# Antibody changes at the surface of a BRD2 bromodomain

A tryptophan, the first residue of a Trp-Pro-Phe motif, is the landmark of this site on the bromodomain of bromodomain-containing protein 2 (BRD2). Around it, a short loop and neighboring helices present a mixture of hydrophobic and charged side chains.

Target sequence: RVTNQLQYLHKVVMKALWKHQFAWPFRQPVDAVKLGLPDYHKIIKQPMDMGTIKRRLENNYYWAASECMQDFNTMFTNCYIYNKPTDDIVLMAQTLEKIFLQKVASM

Starting antibody Fv: VH: QVQLVQSGAEVKKPGASVKVSCKAFGYTFTDAFIHWVRQAPGQGLEWVGWIHADKGNTNYAQKFQGRVTMTRDTSISTAYMELSRLRSDDTAVYYCARVLEDGVGMDIWGQGTMVTVSS VL: DIQMTQSPSSVSASVGDRVTIACRASESIYIDVNWYQQRPGKAPQLLIYAADDLESGVPSRFSGSGSGTDFTLTINSLQPEDFATYYCQQTHGLQQTFGGGTKLEIK

Computed backbone of the complex, before any changes:
């Protein structure tokens, strides 16, 4: 379904996050084999990434904005669960999440 | 007006250290990264590293790992780059540049600081 | 580290000409490329970010294109102020790198 809030999540929020300098690790699903992360899928039970969210927005998969926002939250939370707080990837996720929350507050 | 103002030119001997400052005006200092980029005379741009102004996290180019330290003082909106064990090929103009947390590129540059390393 | 190979190293052109400058990445970096202009004796200035987005205040005669490994900066109808050195920069990692530069000279 298309709503004003889902259109905002697609055209404003995802647009800003997708091109961000820290977006590149989050544009596609984590490839545990390629990245050498043999425990990733043991720890992370609901993988999520911006490529998947973007495709869902493009295909009108979401019924409500809250479903899309939950997918973003899952993506960020997975990063914080799997990685150490001092890892560079956590700073990258925190930076993207700050932008996400700021944009959503204006929705 | 938004600007970055750097400390003045430095002349150093090989083996010494230099600390360059970069003071921010006209924006919230903690909303950005400060990058450092150098340019030897007649040469291209070379990335040195960045510091997250709020959190203090740093990332240095591999070439400078172990010789460069980036710090900041948020109370005076100032970033610093210190380069140690100087050698003649460190002679360059050193720039600081802003990348907003929600931005992509170095959108504001300081005026540059000439560092000359000679015996 | 991702290498950025910029070509040509210099180009001579006349006012009114169209000039294209190329930048090639050693691995795929999607759209994570910025372009800068540096006039003699001045700090660089951002022209293009995310491969093809024009920075605010930059004249429309500048355009960027490309994705993956091959990127171009195009200047239509050169003006006297465009004679400068141009640099590409990759942002597809925590380690950032510049191309070697292209000096655009008056013919």
């Amino acid at each position: 379904r298309v709503t004003n809030q889902l259109q905002y999540l697609h055209k404003v929020v995802m647009k800003a996050l997708w091109k961000h300098q820290f977006a590149w690790p989050f544009r596609q699903p984590v490839d545990a084999v390629k990245l050498g992360l043999p425990d990733y899928h043991k720890i992370i039970k609901q993988p999520m990434d911006m490529g998947t969210i973007k495709r869902r927005l493009e295909n009108n998969y979401y019924w409500a904005a809250s479903e899309c926002m939950q997918d973003f939250n899952t993506m960020f939370t997975n990063c914080y669960i799997y990685n150490k707080p001092t890892d560079d990837i956590v700073l990258m996720a925190q930076t993207l999440e700050k932008i996400f929350l700021q944009k959503v507050a204006s929705m | 007006q938004v600007q970055l103002v750097q400390s003045g030119a430095e002349v150093k001997k090989p083996g010494a250290s230099v600390k360059v400052s970069c003071k921010a005006f006209g924006y919230t200092f903690t909303d950005a990264f400060i990058h450092w980029v150098r340019q030897a005379p007649g040469q291209g741009l070379e990335w040195v590293g960045w510091i997250h102004a709020d959190k203090g996290n740093t990332n240095y180019a591999q070439k400078f790992q172990g010789r460069v330290t980036m710090t900041r003082d948020t109370s005076i909106s100032t970033a610093y780059m210190e380069l140690s064990r100087l050698r003649s090929d460190d002679t360059a103009v050193y720039y600081c540049a802003r990348v907003l947390e929600d931005g992509v590129g170095m959108d504001i540059w300081g005026q540059g600081t000439m560092v000359t390393v000679s015996s | 580290d991702i290498q950025m190979t910029q070509s040509p190293s210099s180009v001579s052109a006349s006012v009114g000409d169209r000039v294209t400058i190329a930048c090639r990445a050693s691995e795929s970096i999607y759209i994570d490329v910025n372009w800068y202009q540096q006039r003699p004796g001045k700090a660089p200035q951002l022209l293009i970010y995310a491969a093809d987005d024009l920075e605010s205040g930059v004249p429309s005669r500048f355009s960027g294109s490309g994705s993956g490994t091959d990127f171009t900066l195009t200047i239509n109808s050169l003006q006297p102020e465009d004679f400068a050195t141009y640099y590409c920069q990759q942002t597809h990692g925590l380690q950032q790198t510049f191309g070697g530069g292209t000096k655009l000279e008056i013919k």

Every structure here was predicted, and every effect on binding was computed from those models rather than measured. Numbering runs sequentially along each chain, without an antibody scheme. Antibody residues are marked heavy-chain or light-chain, and all others belong to the target. Each design was compared with the parent sequence, meaning the best so far, and its changes were carried forward only where stated.

## 1. Heavy-chain Glu101→Tyr

Heavy-chain Glu101→Tyr, in CDR-H3, was predicted to be severely damaging. Glutamate had formed a salt bridge with Lys98 and rested against Thr95, whereas tyrosine kept only the backbone hydrogen bond to His20. Heavy-chain Asp54 paired with Lys98 instead, apparently without making up the loss.

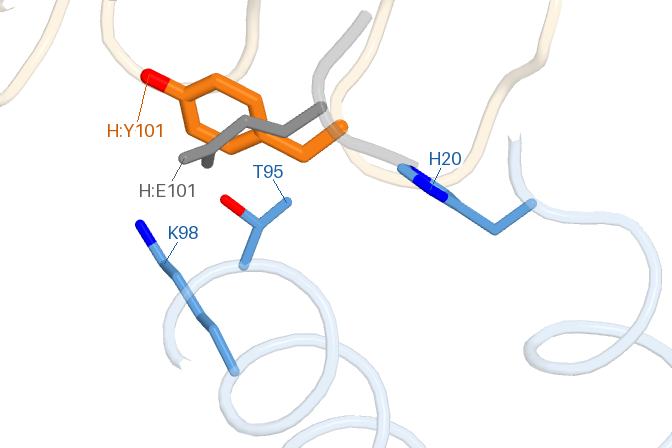
Heavy-chain Glu101→Tyr is shown with the old side chain gray, the new one orange, and target His20, Thr95 and Lys98 blue. Here and below, any dashes link polar atoms that lie close in one sampled model; the discussion ignores those that don't recur across predictions.

## 2. Heavy-chain Gly103→Thr

The CDR-H3 change heavy-chain Gly103→Thr was predicted to be damaging. Both residues merely grazed His20 and Gln21, so direct contacts did not explain the result. Glycine may allow a loop shape that a branched side chain resists.

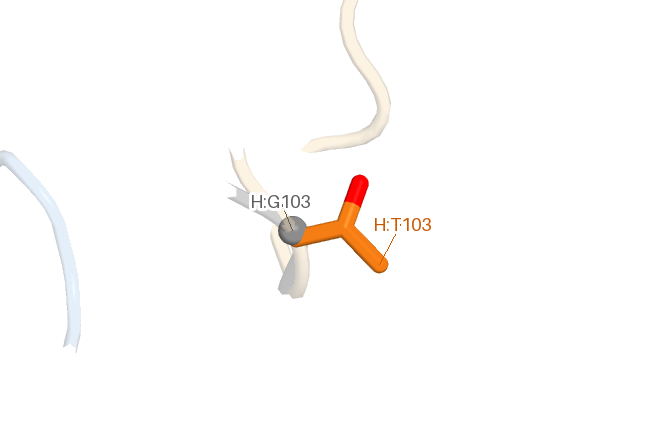
Heavy-chain Gly103→Thr is shown, with no target residue near enough to draw.

## 3. Heavy-chain Asp102→Met

A damaging effect was predicted for heavy-chain Asp102→Met in CDR-H3. Methionine preserved the packing against Ile99 and reached Gln102, while heavy-chain Lys55 lost its hydrogen bond to Gln94. Despite the added contact, a short, charged side chain may suit this loop better.

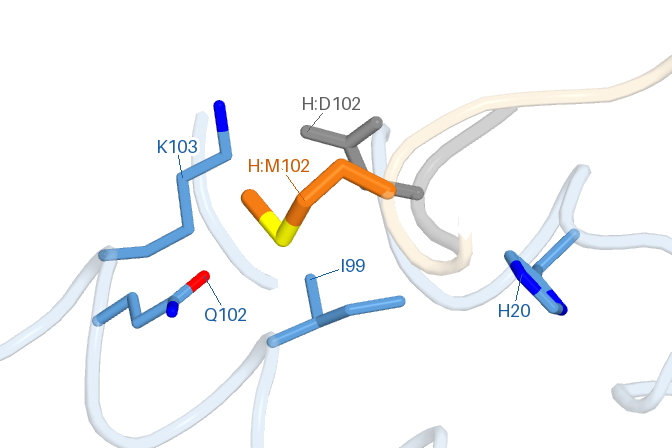
Heavy-chain Asp102→Met appears beside target His20, Ile99, Gln102 and Lys103.

## 4. Heavy-chain Asp102→Leu and light-chain His92→Trp

Together, heavy-chain Asp102→Leu and light-chain His92→Trp were predicted to be severely damaging. The CDR-H3 aspartate had lain against Ile99, and the CDR-L3 histidine against Trp24. The altered antibody could not be placed reliably on the target, so its contacts were unknown and neither change could be blamed alone.

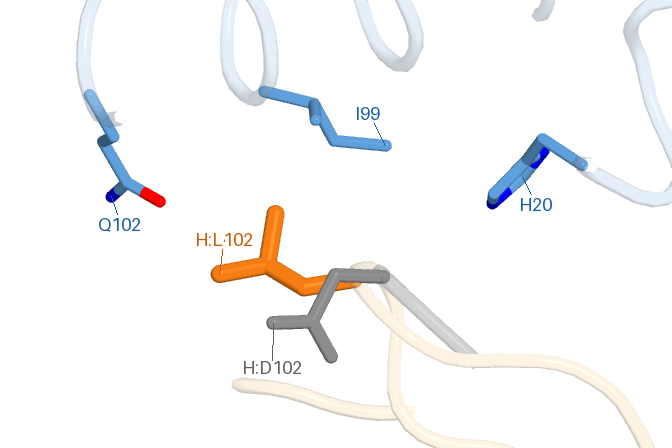
Heavy-chain Asp102→Leu is drawn with target His20, Ile99 and Gln102.

## 5. Light-chain Leu94→Tyr

Light-chain Leu94→Tyr, in CDR-L3, was predicted to be slightly advantageous and entered the parent sequence. Tyrosine kept leucine's contacts with Asp88 and Met92 and also reached Trp24. Its broad aromatic ring probably spanned the space between those residues more fully.

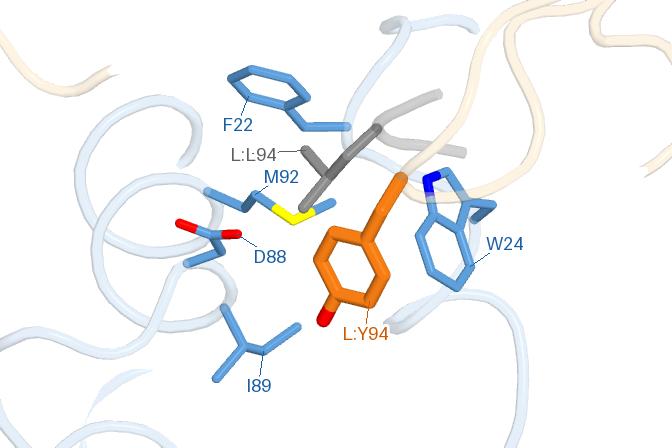
Light-chain Leu94→Tyr is shown among target Phe22, Trp24, Asp88, Ile89 and Met92.

## 6. Light-chain Ile31→Asp

In CDR-L1, light-chain Ile31→Asp was predicted to be tolerated, with no net benefit, and was not kept. Isoleucine had leaned on Lys19, while aspartate found no steady partner. Shifts elsewhere, including a new salt bridge from heavy-chain Asp31 to Lys98, may have offset the loss.

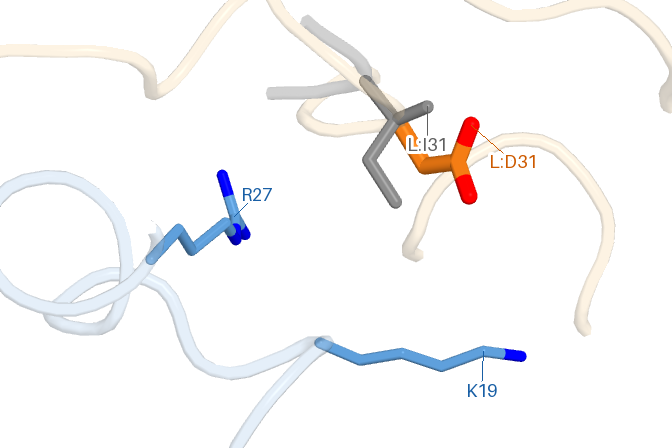
Light-chain Ile31→Asp appears with target Lys19 and Arg27.

## 7. Light-chain Asp32→Met

Light-chain Asp32→Met, also in CDR-L1, was predicted to be severely damaging. Aspartate's salt bridge with Arg27 gave way to methionine packing against Lys19 and Arg27, and light-chain Asp52 lost its bridge to Lys19. A neutral side chain seemed a poor substitute for negative charge beside this basic patch.

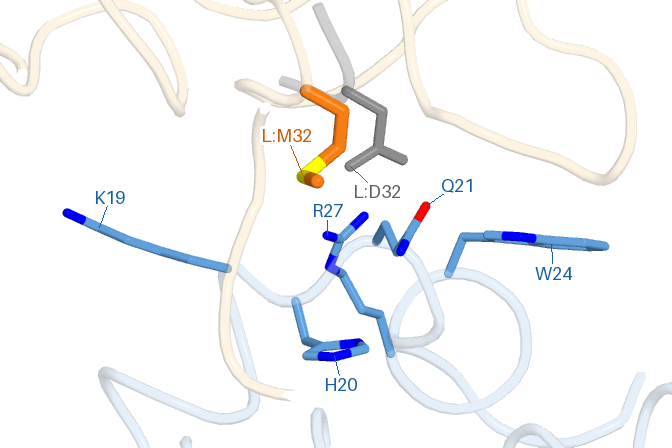
Light-chain Asp32→Met is drawn with target Lys19, His20, Gln21, Trp24 and Arg27.

## 8. Light-chain Tyr30→Ser

The prediction for light-chain Tyr30→Ser was slightly advantageous, and this CDR-L1 change was carried forward. Tyrosine had hydrogen-bonded to Trp18 and lain against both Trp18 and Arg27. Serine exchanged these contacts for a hydrogen bond to Arg27, suggesting that a small polar group was enough here.

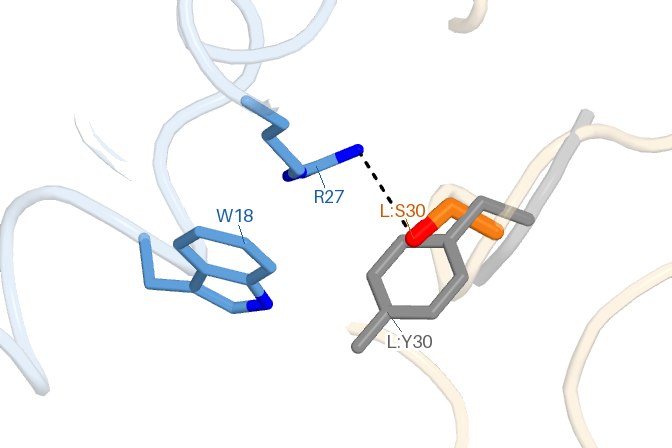
Light-chain Tyr30→Ser is shown beside target Trp18 and Arg27.

## 9. Heavy-chain Lys55→Ile and light-chain Ala50→Gln

Combining heavy-chain Lys55→Ile with light-chain Ala50→Gln was predicted to be severely damaging. The CDR-H2 lysine had touched Leu91 and hydrogen-bonded to Gln94, while the CDR-L2 alanine had sat against Lys19. No trustworthy arrangement of the new complex emerged. A lost hydrogen bond or crowding near Lys19 could have contributed, but the effects could not be separated.

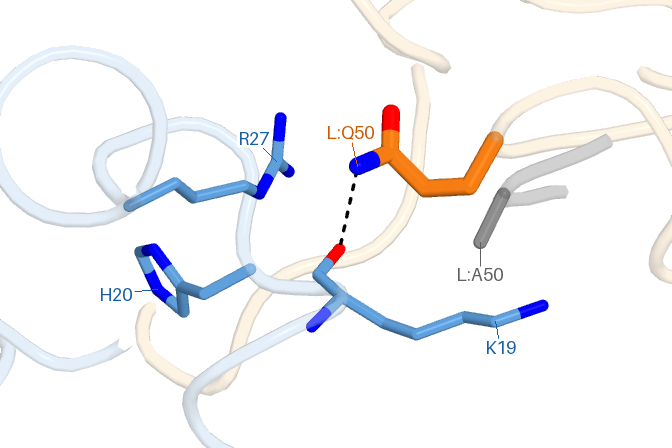
Light-chain Ala50→Gln appears with target Lys19, His20 and Arg27.

## 10. Light-chain Tyr94→Leu

Light-chain Tyr94→Leu, which reversed the change in design 5, was predicted to be damaging. Where tyrosine had packed against Trp24, Asp88 and Met92, leucine only brushed them. New hydrogen bonds elsewhere in CDR-L3 did not appear to compensate, strengthening the case for the larger ring.

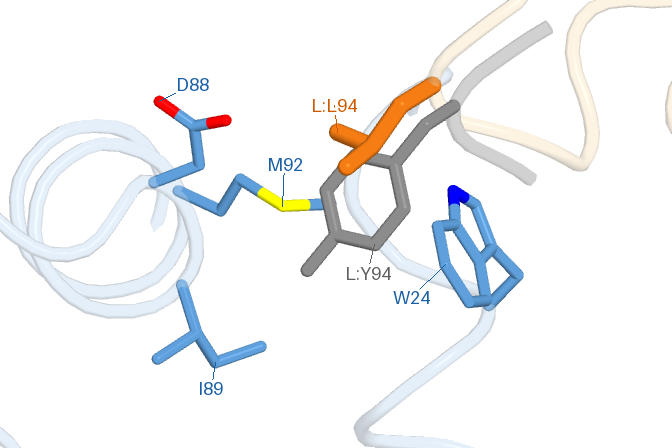
Light-chain Tyr94→Leu is drawn among target Trp24, Asp88, Ile89 and Met92.

## 11. Heavy-chain His52→Tyr and light-chain Ser30→Asn

Heavy-chain His52→Tyr and light-chain Ser30→Asn were jointly predicted to be advantageous, and both joined the parent sequence. In CDR-H2, tyrosine lay against Leu91 as histidine had. In CDR-L1, asparagine replaced serine's hydrogen bond to Arg27 with packing. Heavy-chain Glu101 also shifted its packing from Thr95 to Lys98. A larger ring may cover Leu91 better, but neither change was tested alone.

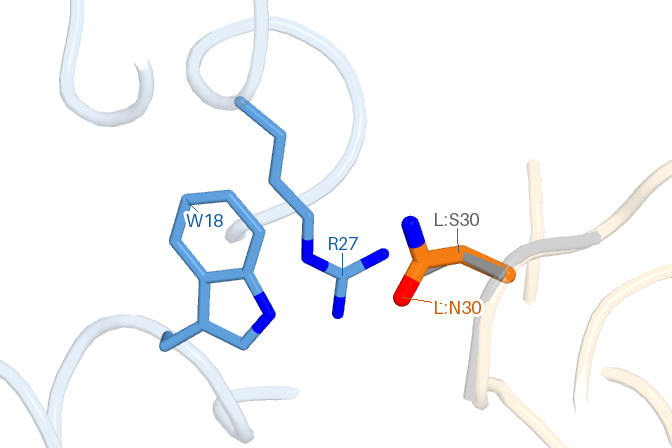
Light-chain Ser30→Asn is shown with target Trp18 and Arg27.

## 12. Light-chain Gly93→Ser

Light-chain Gly93→Ser was predicted to be tolerated but essentially neutral, so the parent sequence stood. Either residue at this CDR-L3 position only skimmed Trp24. Light-chain Thr91 gained a backbone hydrogen bond to Trp24 while heavy-chain Trp50 lost contact with Phe22, and such shifts may have cancelled out.

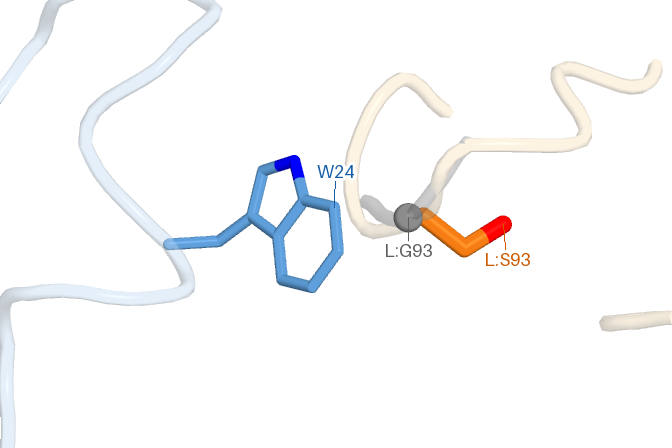
Light-chain Gly93→Ser appears beside target Trp24.

## 13. Heavy-chain Trp50→His and Leu100→Thr

The pairing of heavy-chain Trp50→His and heavy-chain Leu100→Thr was predicted to be severely damaging. The CDR-H2 tryptophan had covered Phe22 and Leu91, whereas histidine made no lasting contact. In CDR-H3, threonine gained a backbone hydrogen bond to Gln21, which leucine had scarcely reached. Losing the large hydrophobic ring was a plausible cause, although this design did not isolate it.

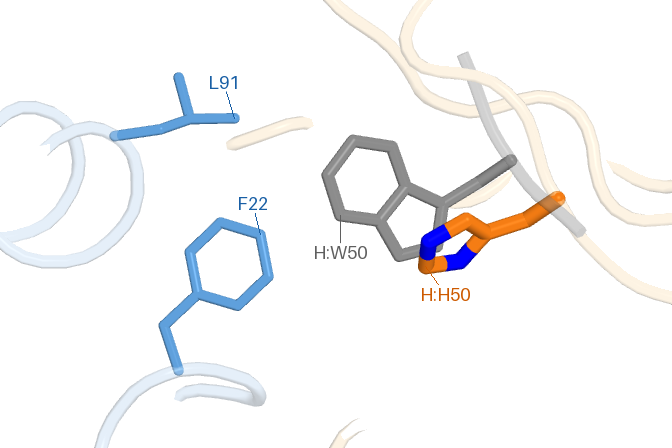
Heavy-chain Trp50→His is drawn with target Phe22 and Leu91.

## 14. Light-chain Thr91→Ile

Light-chain Thr91→Ile, in CDR-L3, was predicted to be advantageous and was kept. Threonine had made only glancing contact with Gln21 and Trp24, but isoleucine settled against Gln21. Heavy-chain Leu100 and heavy-chain Gly103 also gained backbone hydrogen bonds to Gln21. The added hydrophobic bulk may have held that glutamine where CDR-H3 could engage it.

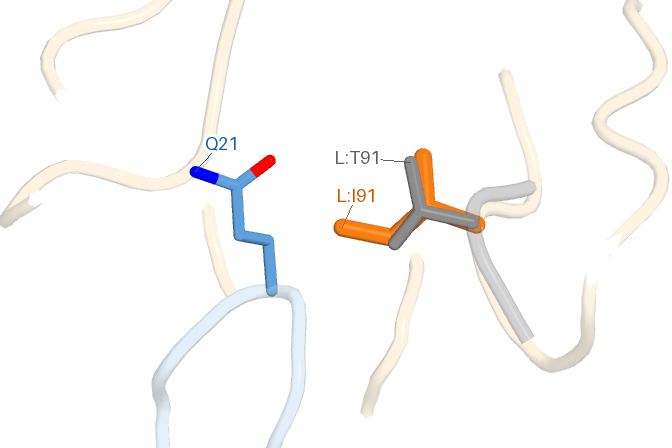
Light-chain Thr91→Ile is shown next to target Gln21.

## 15. Light-chain Asp53→Thr

In CDR-L2, light-chain Asp53→Thr was predicted to be tolerated, making little difference, and was not adopted. Aspartate had packed against Lys19 and formed a salt bridge with it. Threonine offered that lysine a hydrogen bond, which suggested that a neutral polar partner could suffice.

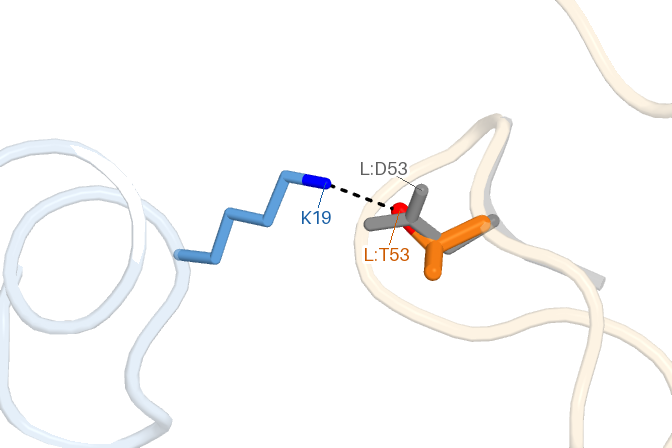
Light-chain Asp53→Thr appears with target Lys19.

## 16. Heavy-chain Asn57→Val

Heavy-chain Asn57→Val, in CDR-H2, was predicted to be damaging. Both side chains rested on Leu91, so that contact offered no explanation. Nearby heavy-chain Trp50 lost its packing against Phe22, hinting that the branched valine disturbed its neighbors.

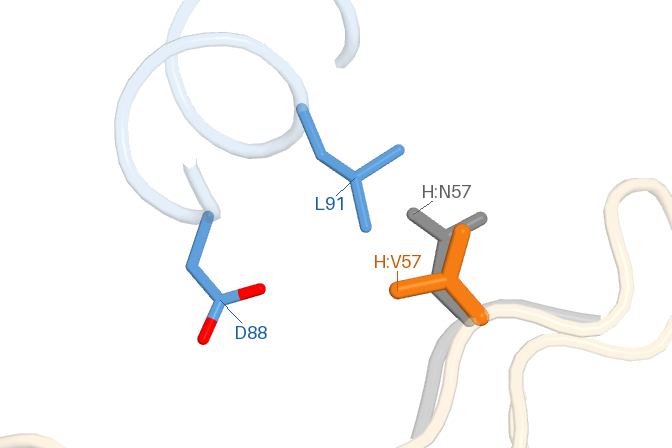
Heavy-chain Asn57→Val is drawn beside target Asp88 and Leu91.

## The resulting antibody

Design 14 was the best overall, with a large predicted advantage over the starting antibody. It carried heavy-chain His52→Tyr together with light-chain Tyr30→Asn, Thr91→Ile and Leu94→Tyr, and its interface was modelled with confidence.

Final sequence: VH: QVQLVQSGAEVKKPGASVKVSCKAFGYTFTDAFIHWVRQAPGQGLEWVGWIYADKGNTNYAQKFQGRVTMTRDTSISTAYMELSRLRSDDTAVYYCARVLEDGVGMDIWGQGTMVTVSS VL: DIQMTQSPSSVSASVGDRVTIACRASESINIDVNWYQQRPGKAPQLLIYAADDLESGVPSRFSGSGSGTDFTLTINSLQPEDFATYYCQQIHGYQQTFGGGTKLEIK

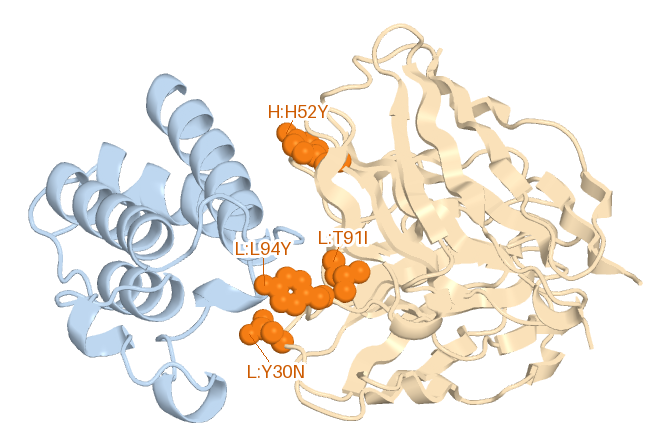
The whole final complex is shown with the target pale blue, the antibody pale orange, and side chains that differ from the start as orange spheres.

## What this target wants from a binder

The predictions favored aromatic cover for the target's hydrophobic surface: light-chain Tyr94 on Trp24 and Met92, and heavy-chain Trp50 across Phe22 and Leu91, flanked by heavy-chain Phe33 and Tyr52. Among these, only light-chain Tyr94 was tested in isolation. At Gln21, they favored hydrophobic light-chain Ile91, accompanied by backbone hydrogen bonds from CDR-H3.

They also favored acidic partners for Arg27 and Lys98, supplied by light-chain Asp32 and heavy-chain Glu101. Lys19 appeared less demanding, since light-chain positions 31 and 53 each tolerated a different chemistry. Light-chain position 30 did well with a small polar residue.

The models argued against exchanging light-chain Asp32 or heavy-chain Glu101 or Asp102 for bulkier neutral residues, and against β-branched replacements for heavy-chain Gly103 or Asn57. Extra contact alone did not ensure better predicted binding, particularly when it cost the salt bridge to Arg27.